# Mutating an antibody Fv against limonene-1,2-epoxide hydrolase

The target is bacterial limonene-1,2-epoxide hydrolase: MSDSKQQVLDFIEAWNRLDYDAIYAAMADDIFYHNIPMEPCVGIDAVRAFFEGSGMGSDGAEWIVHHIVAEGDTVLTERTDKFRINGQWIAIRVMGTFEMREGKIAKWRDYFDLAEFQNQMAAAMGAAAS

The starting Fv, numbered sequentially along each chain: VH: DVKLVESGGGLVKLGGSLKLSCAASGFTVSSYNMSWVRQTPEKRLELVAVIQAAFGLIYYPDTVKGRFTISRDNAQNTLYLQMSSLKSEDTALYYCARSKTLYTGYLAYWGQGTTLTVSS VL: DVVMTQTPLSLPVSLGDQASISCRSSQSVLDSFKKNHLHWYLQKPGQSPKLLIYKASNRDSGVPDRFSGSGSGTDFTLKISRVEAEDLGVYFCSQTRFFIITFGGGTKLEIK

This is the structural model for those sequences.
């Protein structure tokens, strides 16, 4: 197993624990983070602003890795990312790419269906809290 | 300078329809979270609709869901609120508002508002 | 929905007094990033609301340092150290978790 593959698996587990100190520590200062349907975040400060302001502050996470492959410092994942939003779980199918540099994530791109995300978020935001 | 100007308010009968406009200047409406907030005759503030920049998410509270539609026209740099099936409780001063940053939900800029009166 | 309860509804003061306004939410507004999505607005007579404090304790640009916000989770306080005539009006708290924005009922700060 490549060091890069294990580093990405550890990063995904940090999300499952909502361990944001570990999440940020895994990122390069100049990280390129791109949710493909949207504008990229360039640099760790932009990533922090996005995570902390955007409503991605979910109350729980369960990121499920179905497949992971690595060649050198490039890691590809097929995932289902589950998030708890307004008391409801959403589940988003994601293909993600990671480019590692010196043990840190230098580039992270997530490919997903924006309409699938929007529809599930709208349902979760409209659910009655109980 | 950021400026928001609402228009299109007026007197409408129960069950009627009306479209509000918010002309924006000093920024691009698609680049910020945009909201409609109404102030009732009792002076309570109530979110009516929000459209997100980052994810394109749209939220309506249950009081207006299915009756109101938020939209924007990037070419005109204008935010809209299409209202239908109007009820007496929809009588309010309607504000257009913009988030402080493209990521945040709190409302840093507000227009002067436009009044909707729903007559019985 | 997250219900925001403000107390008092009316707060009569003399100029120069300290004023304190409470806001309680029915659910925590603290997210997993340890940010409180609680904000304060002032609406002066005949004007639109104006942002004062965002994320519990951060003053918006141009807001005097006599305004301070504190609290976490469900209980929040706005303090005005020395009330001036320009501070009179209605204060609203608001929460924005998941962009489901709700407002408190308002607190009218007025002269005795």
């Amino acid at each position: 197993m490549s060091d890069s593959k294990q580093q990405v698996l550890d990063f995904i587990e940090a999300w499952n624990r909502l361990d944001y100190d570990a999440i940020y520590a895994a990122m390069a200062d100049d990280i390129f983070y791109h949710n493909i349907p949207m504008e990229p975040c360039v640099g760790i400060d932009a990533v922090r602003a996005f995570f902390e302001g955007s409503g991605m502050g979910s109350d729980g996470a369960e990121w499920i890795v179905h497949h992971i492959v690595a060649e050198g410092d490039t890691v590809l994942t097929e995932r289902t990312d589950k998030f708890r939003i307004n008391g409801q779980w959403i589940a988003i199918r994601v293909m993600g790419t990671f480019e590692m540099r010196e043990g840190k994530i230098a580039k992270w791109r997530d490919y997903f269906d924006l309409a699938e995300f929007q529809n599930q978020m709208a349902a979760a935001m409209g659910a009655a809290a109980s | 300078d950021v400026k928001l100007v609402e228009s299109g308010g007026g007197l409408v009968k129960l069950g009627g329809s009306l479209k509000l406009s918010c002309a924006a200047s000093g920024f691009t409406v698609s680049s910020y979270n945009m909201s409609w907030v109404r102030q009732t005759p009792e002076k309570r503030l109530e979110l009516v609709a929000v459209i997100q920049a980052a994810f394109g998410l749209i939220y309506y509270p249950d009081t207006v869901k299915g009756r109101f539609t938020i939209s924007r026209d990037n070419a005109q740099n204008t935010l809209y609120l299409q209202m239908s099936s109007l009820k007496s409780e929809d009588t309010a001063l309607y504000y257009c508002a913009r988030s402080k940053t493209l990521y945040t939900g709190y409302l840093a800029y507000w227009g002067q508002g436009t009044t909707l009166t729903v007559s019985s | 929905d997250v219900v925001m309860t403000q107390t008092p509804l009316s707060l009569p003061v003399s100029l120069g007094d300290q004023a304190s306004i409470s806001c309680r939410s029915s659910q925590s507004v603290l997210d997993s990033f340890k940010k409180n999505h609680l904000h304060w607005y002032l609406q002066k007579p005949g004007q639109s609301p104006k942002l004062l404090i965002y994320k519990a304790s951060n003053r918006d640009s141009g807001v005097p340092d006599r305004f301070s916000g504190s609290g976490s989770g469900t209980d929040f306080t706005l303090k005005i150290s020395r009330v001036e005539a320009e501070d009179l009006g209605v204060y609203f708290c608001s929460q924005t978790r998941f962009f489901i924005i709700t407002f408190g009922g308002g607190t009218k700060l007025e002269i005795k």

All structures and binding changes here are computed predictions, with none measured in the lab.

## Variant 1

Problem: Heavy Gln52, in CDR-H2, only grazes target Ser54. Relative to the starting design, our first reference, is Q52M predicted to bind more tightly or more loosely?

Solution: More tightly, so it becomes the reference. Met52 rests against target Met125, and heavy Phe55 gains contact with target Leu114. A flexible, nonpolar side chain probably suits this hydrophobic neighbourhood better than an amide.

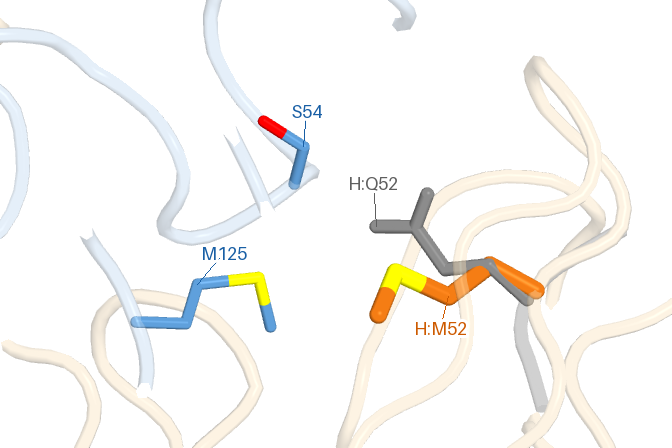
Heavy Q52M with target Ser54 and Met125, showing the old side chain in gray, the new in orange and target residues in blue. The close-ups each come from a single predicted structure, whose polar contacts are dashed; the discussion ignores those that don't recur across predictions.

## Variant 2

Problem: In CDR-L3, light Phe98 touches target Met56, Ile85 and Asn86 and makes a backbone hydrogen bond with Gly55. Light Phe99 meets target Ser54 and Met56, and light Ile100 meets target Asn86 and Met125. Explain whether F98H, F99N and I100V together gain or lose predicted affinity.

Solution: They lose affinity, and the reference stays. None of the new residues keeps a stable contact, the binder shifts, and heavy Phe55 leaves target Asn35, Phe112 and Leu114. The loop probably needs some of that nonpolar bulk, though no single mutation can be blamed.

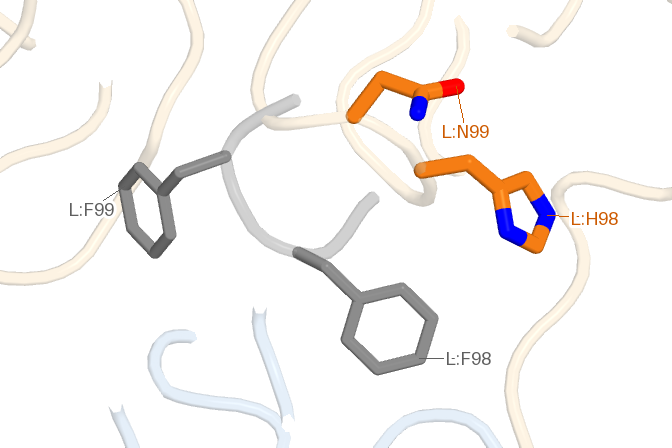
Light F98H and F99N, with the old binder overlaid on the new pose and no target residue near enough to draw.

## Variant 3

Problem: Light Gln27, in CDR-L1, brushes target Ala129. Does Q27F impair modelled binding?

Solution: No, binding is left about intact, and Gln27 stays. The ring lies against Ala129, while light Arg97 loses a hydrogen bond to the target's Gly55 backbone. Covering a small residue at the target's tail seems to offer little.

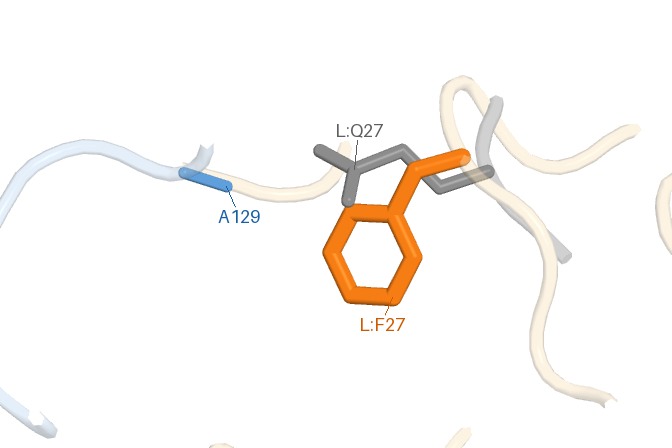
Light Q27F beside target Ala129.

## Variant 4

Problem: Heavy Phe55, in CDR-H2, nestles among target Asn35, Met38, Phe50, Phe112, Leu114 and Phe117. Heavy Tyr59 touches target Met125, and heavy Tyr103, in CDR-H3, touches target Ala49 and Phe50. Would you expect F55V, Y59W and Y103R together to loosen the binder's hold?

Solution: Yes, the predicted hold loosens greatly, and the variant is dropped. Val55 retains only Phe117 and a backbone hydrogen bond to target Gln118. Trp59 moves to target Ala127, and Arg103 keeps only Phe50. Underfilling the hydrophobic pocket is a likely cause, although the other mutations may contribute.

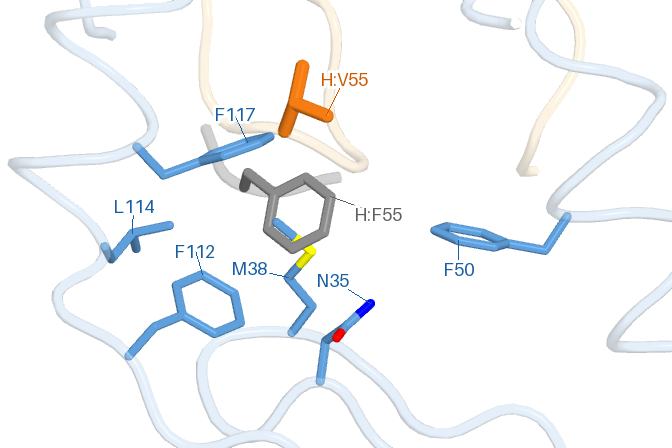
Heavy F55V with target Asn35, Met38, Phe50, Phe112, Leu114 and Phe117.

## Variant 5

Problem: Heavy Leu57, in CDR-H2, lies along a target helix at Phe117, Gln118 and Met121. Relative to the reference, is L57D a tighter or a looser predicted binder?

Solution: Far looser, so Leu57 stays. The variant cannot be placed reliably on the target, leaving its contacts unknown. Aspartate presumably gives up hydrophobic packing and puts a charge against a largely nonpolar surface.

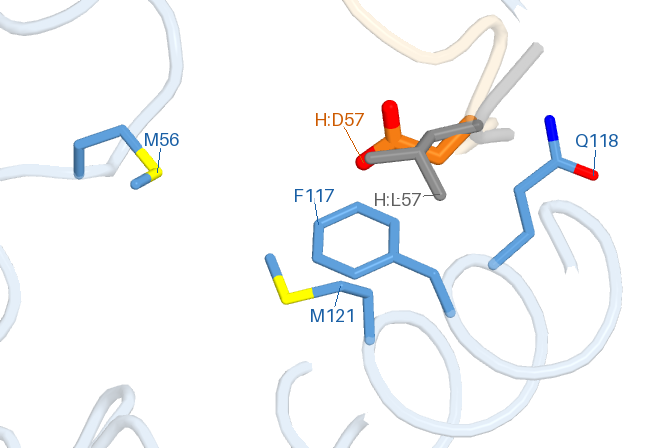
Heavy L57D with target Met56, Phe117, Gln118 and Met121.

## Variant 6

Problem: Heavy Gly56, also in CDR-H2, has only glancing contact with target Gln118. Explain whether G56D gains or loses predicted affinity.

Solution: It gains affinity and becomes the reference. Asp56 still only skims Gln118, so the contacts do not explain the gain. Unlike its neighbour at 57, this position may be exposed enough to keep a charge in water.

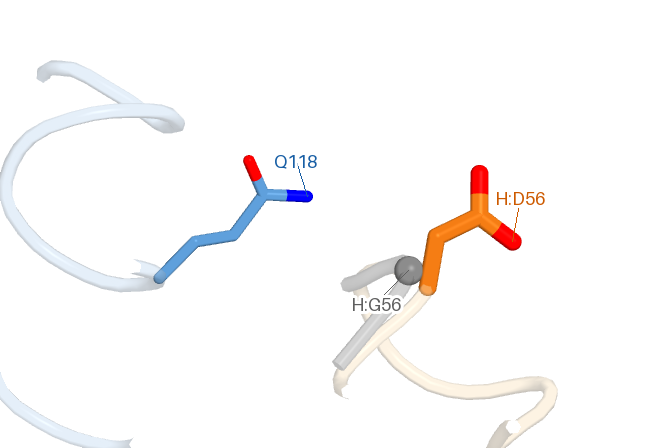
Heavy G56D beside target Gln118.

## Variant 7

Problem: Heavy Phe55 fills its pocket, now also touching target Pro37. Heavy Tyr59 meets target Met125, and heavy Thr104, in CDR-H3, meets target Gly53. Do F55I, Y59L and T104L together impair modelled binding?

Solution: Yes, severely, and the reference stays. Ile55 keeps the backbone bond to target Gln118 but, within the pocket, reaches only Met38 and Phe117. Leu59 touches target Met125 and Ala127, and Leu104 hardly meets Gly53. The binder shifts, pulling heavy Leu57 off target Phe117 and Met121. A branched side chain seems a poor substitute for the ring at 55, but again that mutation is not isolated.

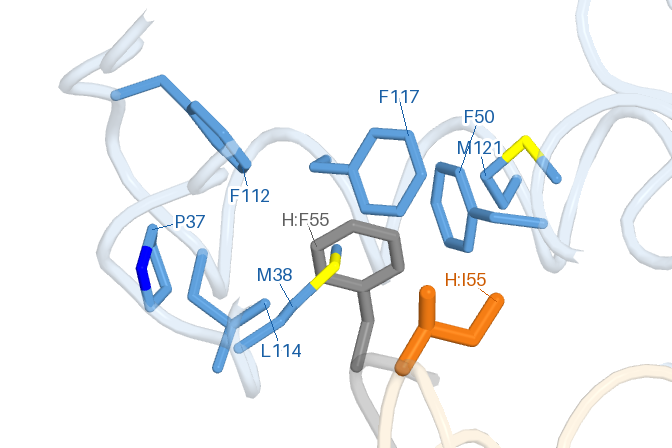
Heavy F55I with target Pro37, Met38, Phe50, Phe112, Leu114, Phe117 and Met121.

## Variant 8

Problem: Light Asp60, in CDR-L2, has no lasting contact with the target. Would you expect D60A to loosen the hold?

Solution: Yes, the predicted hold loosens, so Asp60 stays. Alanine makes no lasting contact either, and the interface offers no explanation.

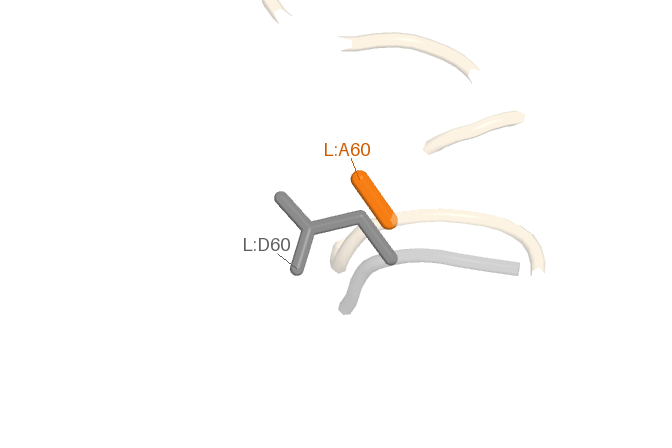
Light D60A, with no target residue near enough to draw.

## Variant 9

Problem: Light Phe33, in CDR-L1, touches target Tyr20, Phe51, Glu52 and Gly57. Relative to the reference, is F33I a tighter or a looser predicted binder?

Solution: Looser, so Phe33 stays. Isoleucine keeps only Tyr20, and light Ser32 loses its hydrogen bond to that tyrosine. New contacts from heavy Tyr103 and light Phe99 do not compensate. The broad ring probably spans this partly aromatic patch in a way isoleucine cannot.

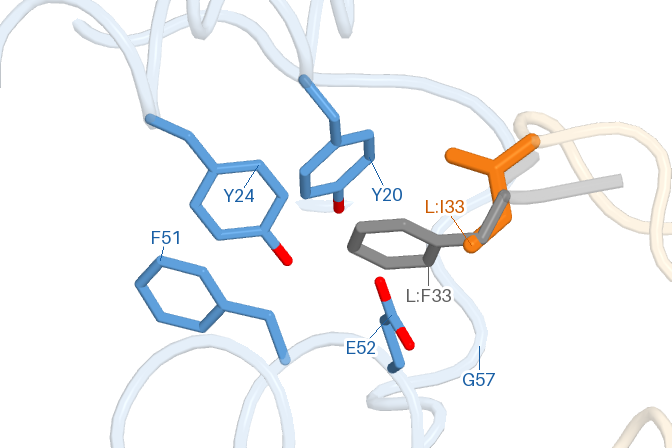
Light F33I with target Tyr20, Tyr24, Phe51, Glu52 and Gly57.

## Variant 10

Problem: Heavy Thr104 sits against target Gly53. Explain whether T104V gains or loses predicted affinity.

Solution: Neither; affinity is roughly conserved, and Thr104 stays. Valine is similar in shape and only brushes Gly53, suggesting that the hydroxyl and this contact matter little.

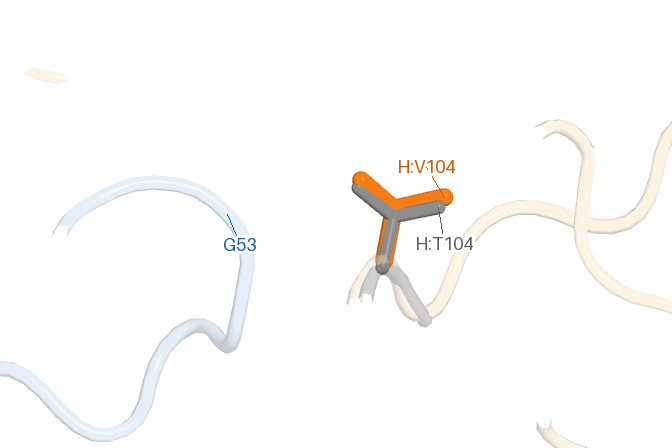
Heavy T104V beside target Gly53.

## Variant 11

Problem: Heavy Leu102, in CDR-H3, makes no stable target contact. Light Lys35, in CDR-L1, now just grazes target Glu52, and light Ile100 touches target Asn86 and Met125. Do heavy L102P, light K35N and light I100R together impair modelled binding?

Solution: No, they improve it, and all three enter the reference. Asn35 hydrogen-bonds to Glu52 and Arg100 to the Met125 backbone, while Pro102 stays clear of the target. Heavy Met52 trades target Met125 for Met56. The new hydrogen bonds may help, and proline may stiffen its loop, but the credit cannot be divided.

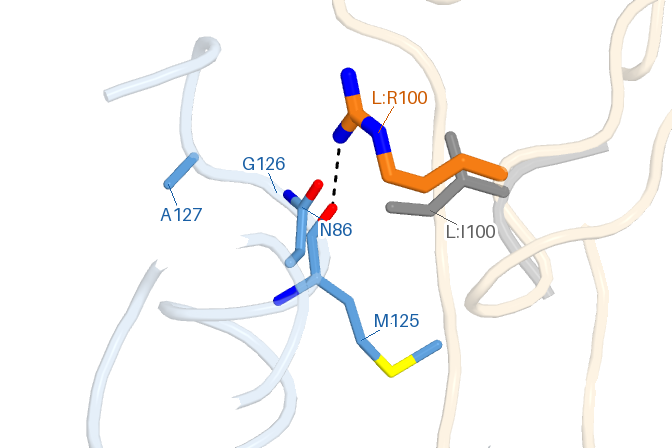
Light I100R with target Asn86, Met125, Gly126 and Ala127.

## Variant 12

Problem: Heavy Leu57 covers target Phe117, Gln118 and Met121. In CDR-L3, light Arg97 hydrogen-bonds to the backbone of target Met56 and Gly57, and light Phe99 touches that methionine. Would you expect heavy L57E, light R97K and light F99H together to loosen the hold?

Solution: Yes, the predicted hold loosens sharply, and the reference stays. Glu57 loses Phe117 and picks up target Met125. Lys97 forms a salt bridge with target Asp59, and His99 bonds to the target's Gly53 backbone, yet these polar links do not rescue the variant. Given L57D, the acid at 57 is the leading suspect.

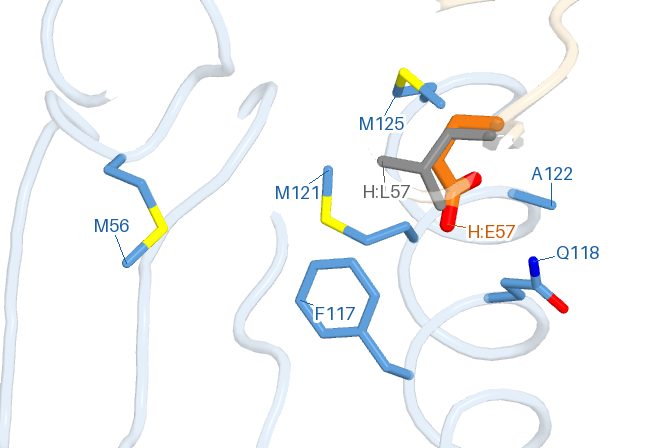
Heavy L57E with target Met56, Phe117, Gln118, Met121, Ala122 and Met125.

## Variant 13

Problem: Light Phe98 rests on target Met56, Ile85 and Asn86. Relative to the reference, is F98W a tighter or a looser predicted binder?

Solution: Neither; affinity about matches the reference, which keeps Phe98. Tryptophan retains Ile85 and Asn86 but exchanges Met56 for target Ser58 and Asp59. The site appears to accept a larger ring without rewarding it.

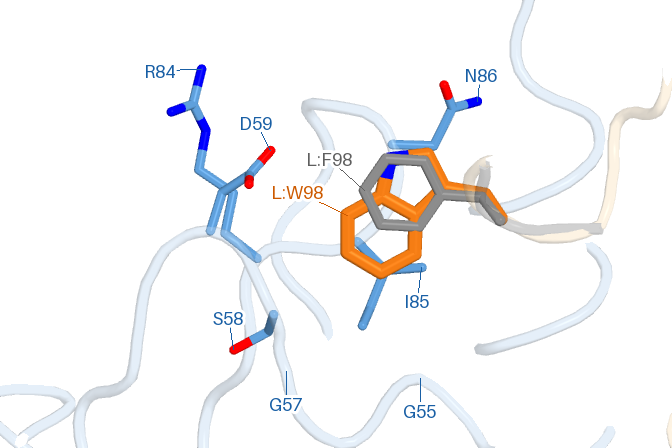
Light F98W with target Gly55, Gly57, Ser58, Asp59, Arg84, Ile85 and Asn86.

## Variant 14

Problem: Light Arg97 donates hydrogen bonds to the backbone of target Met56 and Gly57. Explain whether R97M gains or loses predicted affinity.

Solution: Neither; affinity is about the same, and Arg97 stays. Methionine makes no stable contact, and light Ser32 lets go of target Tyr20. These hydrogen bonds seem dispensable, perhaps because water replaces them easily.

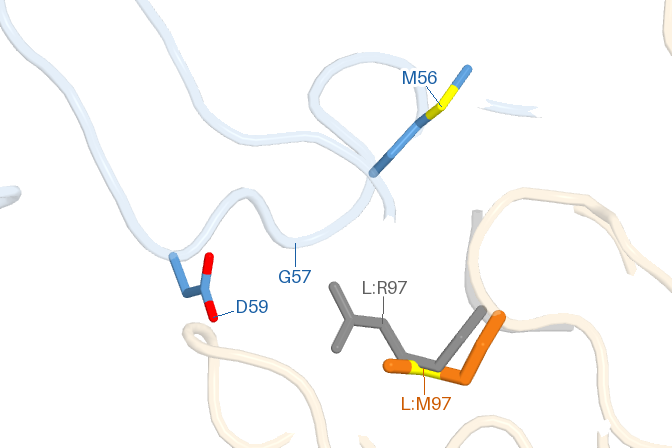
Light R97M with target Met56, Gly57 and Asp59.

## What the target wants

The best design is variant 11, carrying heavy Q52M, G56D and L102P with light K35N and I100R. It is predicted to bind far better than the starting Fv, with a confidently modelled interface.

Its sequence: VH: DVKLVESGGGLVKLGGSLKLSCAASGFTVSSYNMSWVRQTPEKRLELVAVIMAAFDLIYYPDTVKGRFTISRDNAQNTLYLQMSSLKSEDTALYYCARSKTPYTGYLAYWGQGTTLTVSS VL: DVVMTQTPLSLPVSLGDQASISCRSSQSVLDSFKNNHLHWYLQKPGQSPKLLIYKASNRDSGVPDRFSGSGSGTDFTLKISRVEAEDLGVYFCSQTRFFRITFGGGTKLEIK

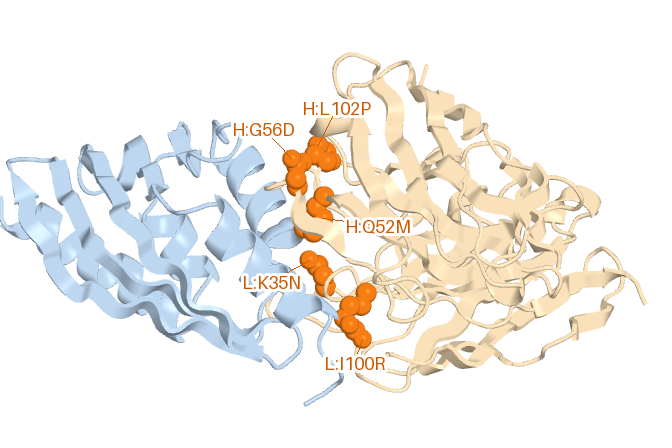
The whole final complex, with the target in pale blue, the binder in pale orange and side chains that differ from the start as orange spheres.

The predictions favor a hydrophobic core supplied by CDR-H2: phenylalanine at heavy 55 in the pocket around target Phe50, Phe112 and Phe117, leucine at heavy 57 along the helix, and methionine at heavy 52. They also favor an aromatic ring at light 33, against target Tyr20 and Phe51. Heavy Tyr59 and Tyr103 and light Phe99 appear worth keeping, though they change only in groups, and light 98 accepts phenylalanine or tryptophan.

Around this core, the predictions favor aspartate at heavy 56 and light 60, and the combination of heavy Pro102 with hydrogen-bonding side chains at light 35 and 100. The single mutations at light 27, light 97 and heavy 104 make little difference. The changes to avoid are acids at heavy 57, branched replacements for the rings at heavy 55 and light 33, and stripping nonpolar bulk from light 98 to 100 all at once.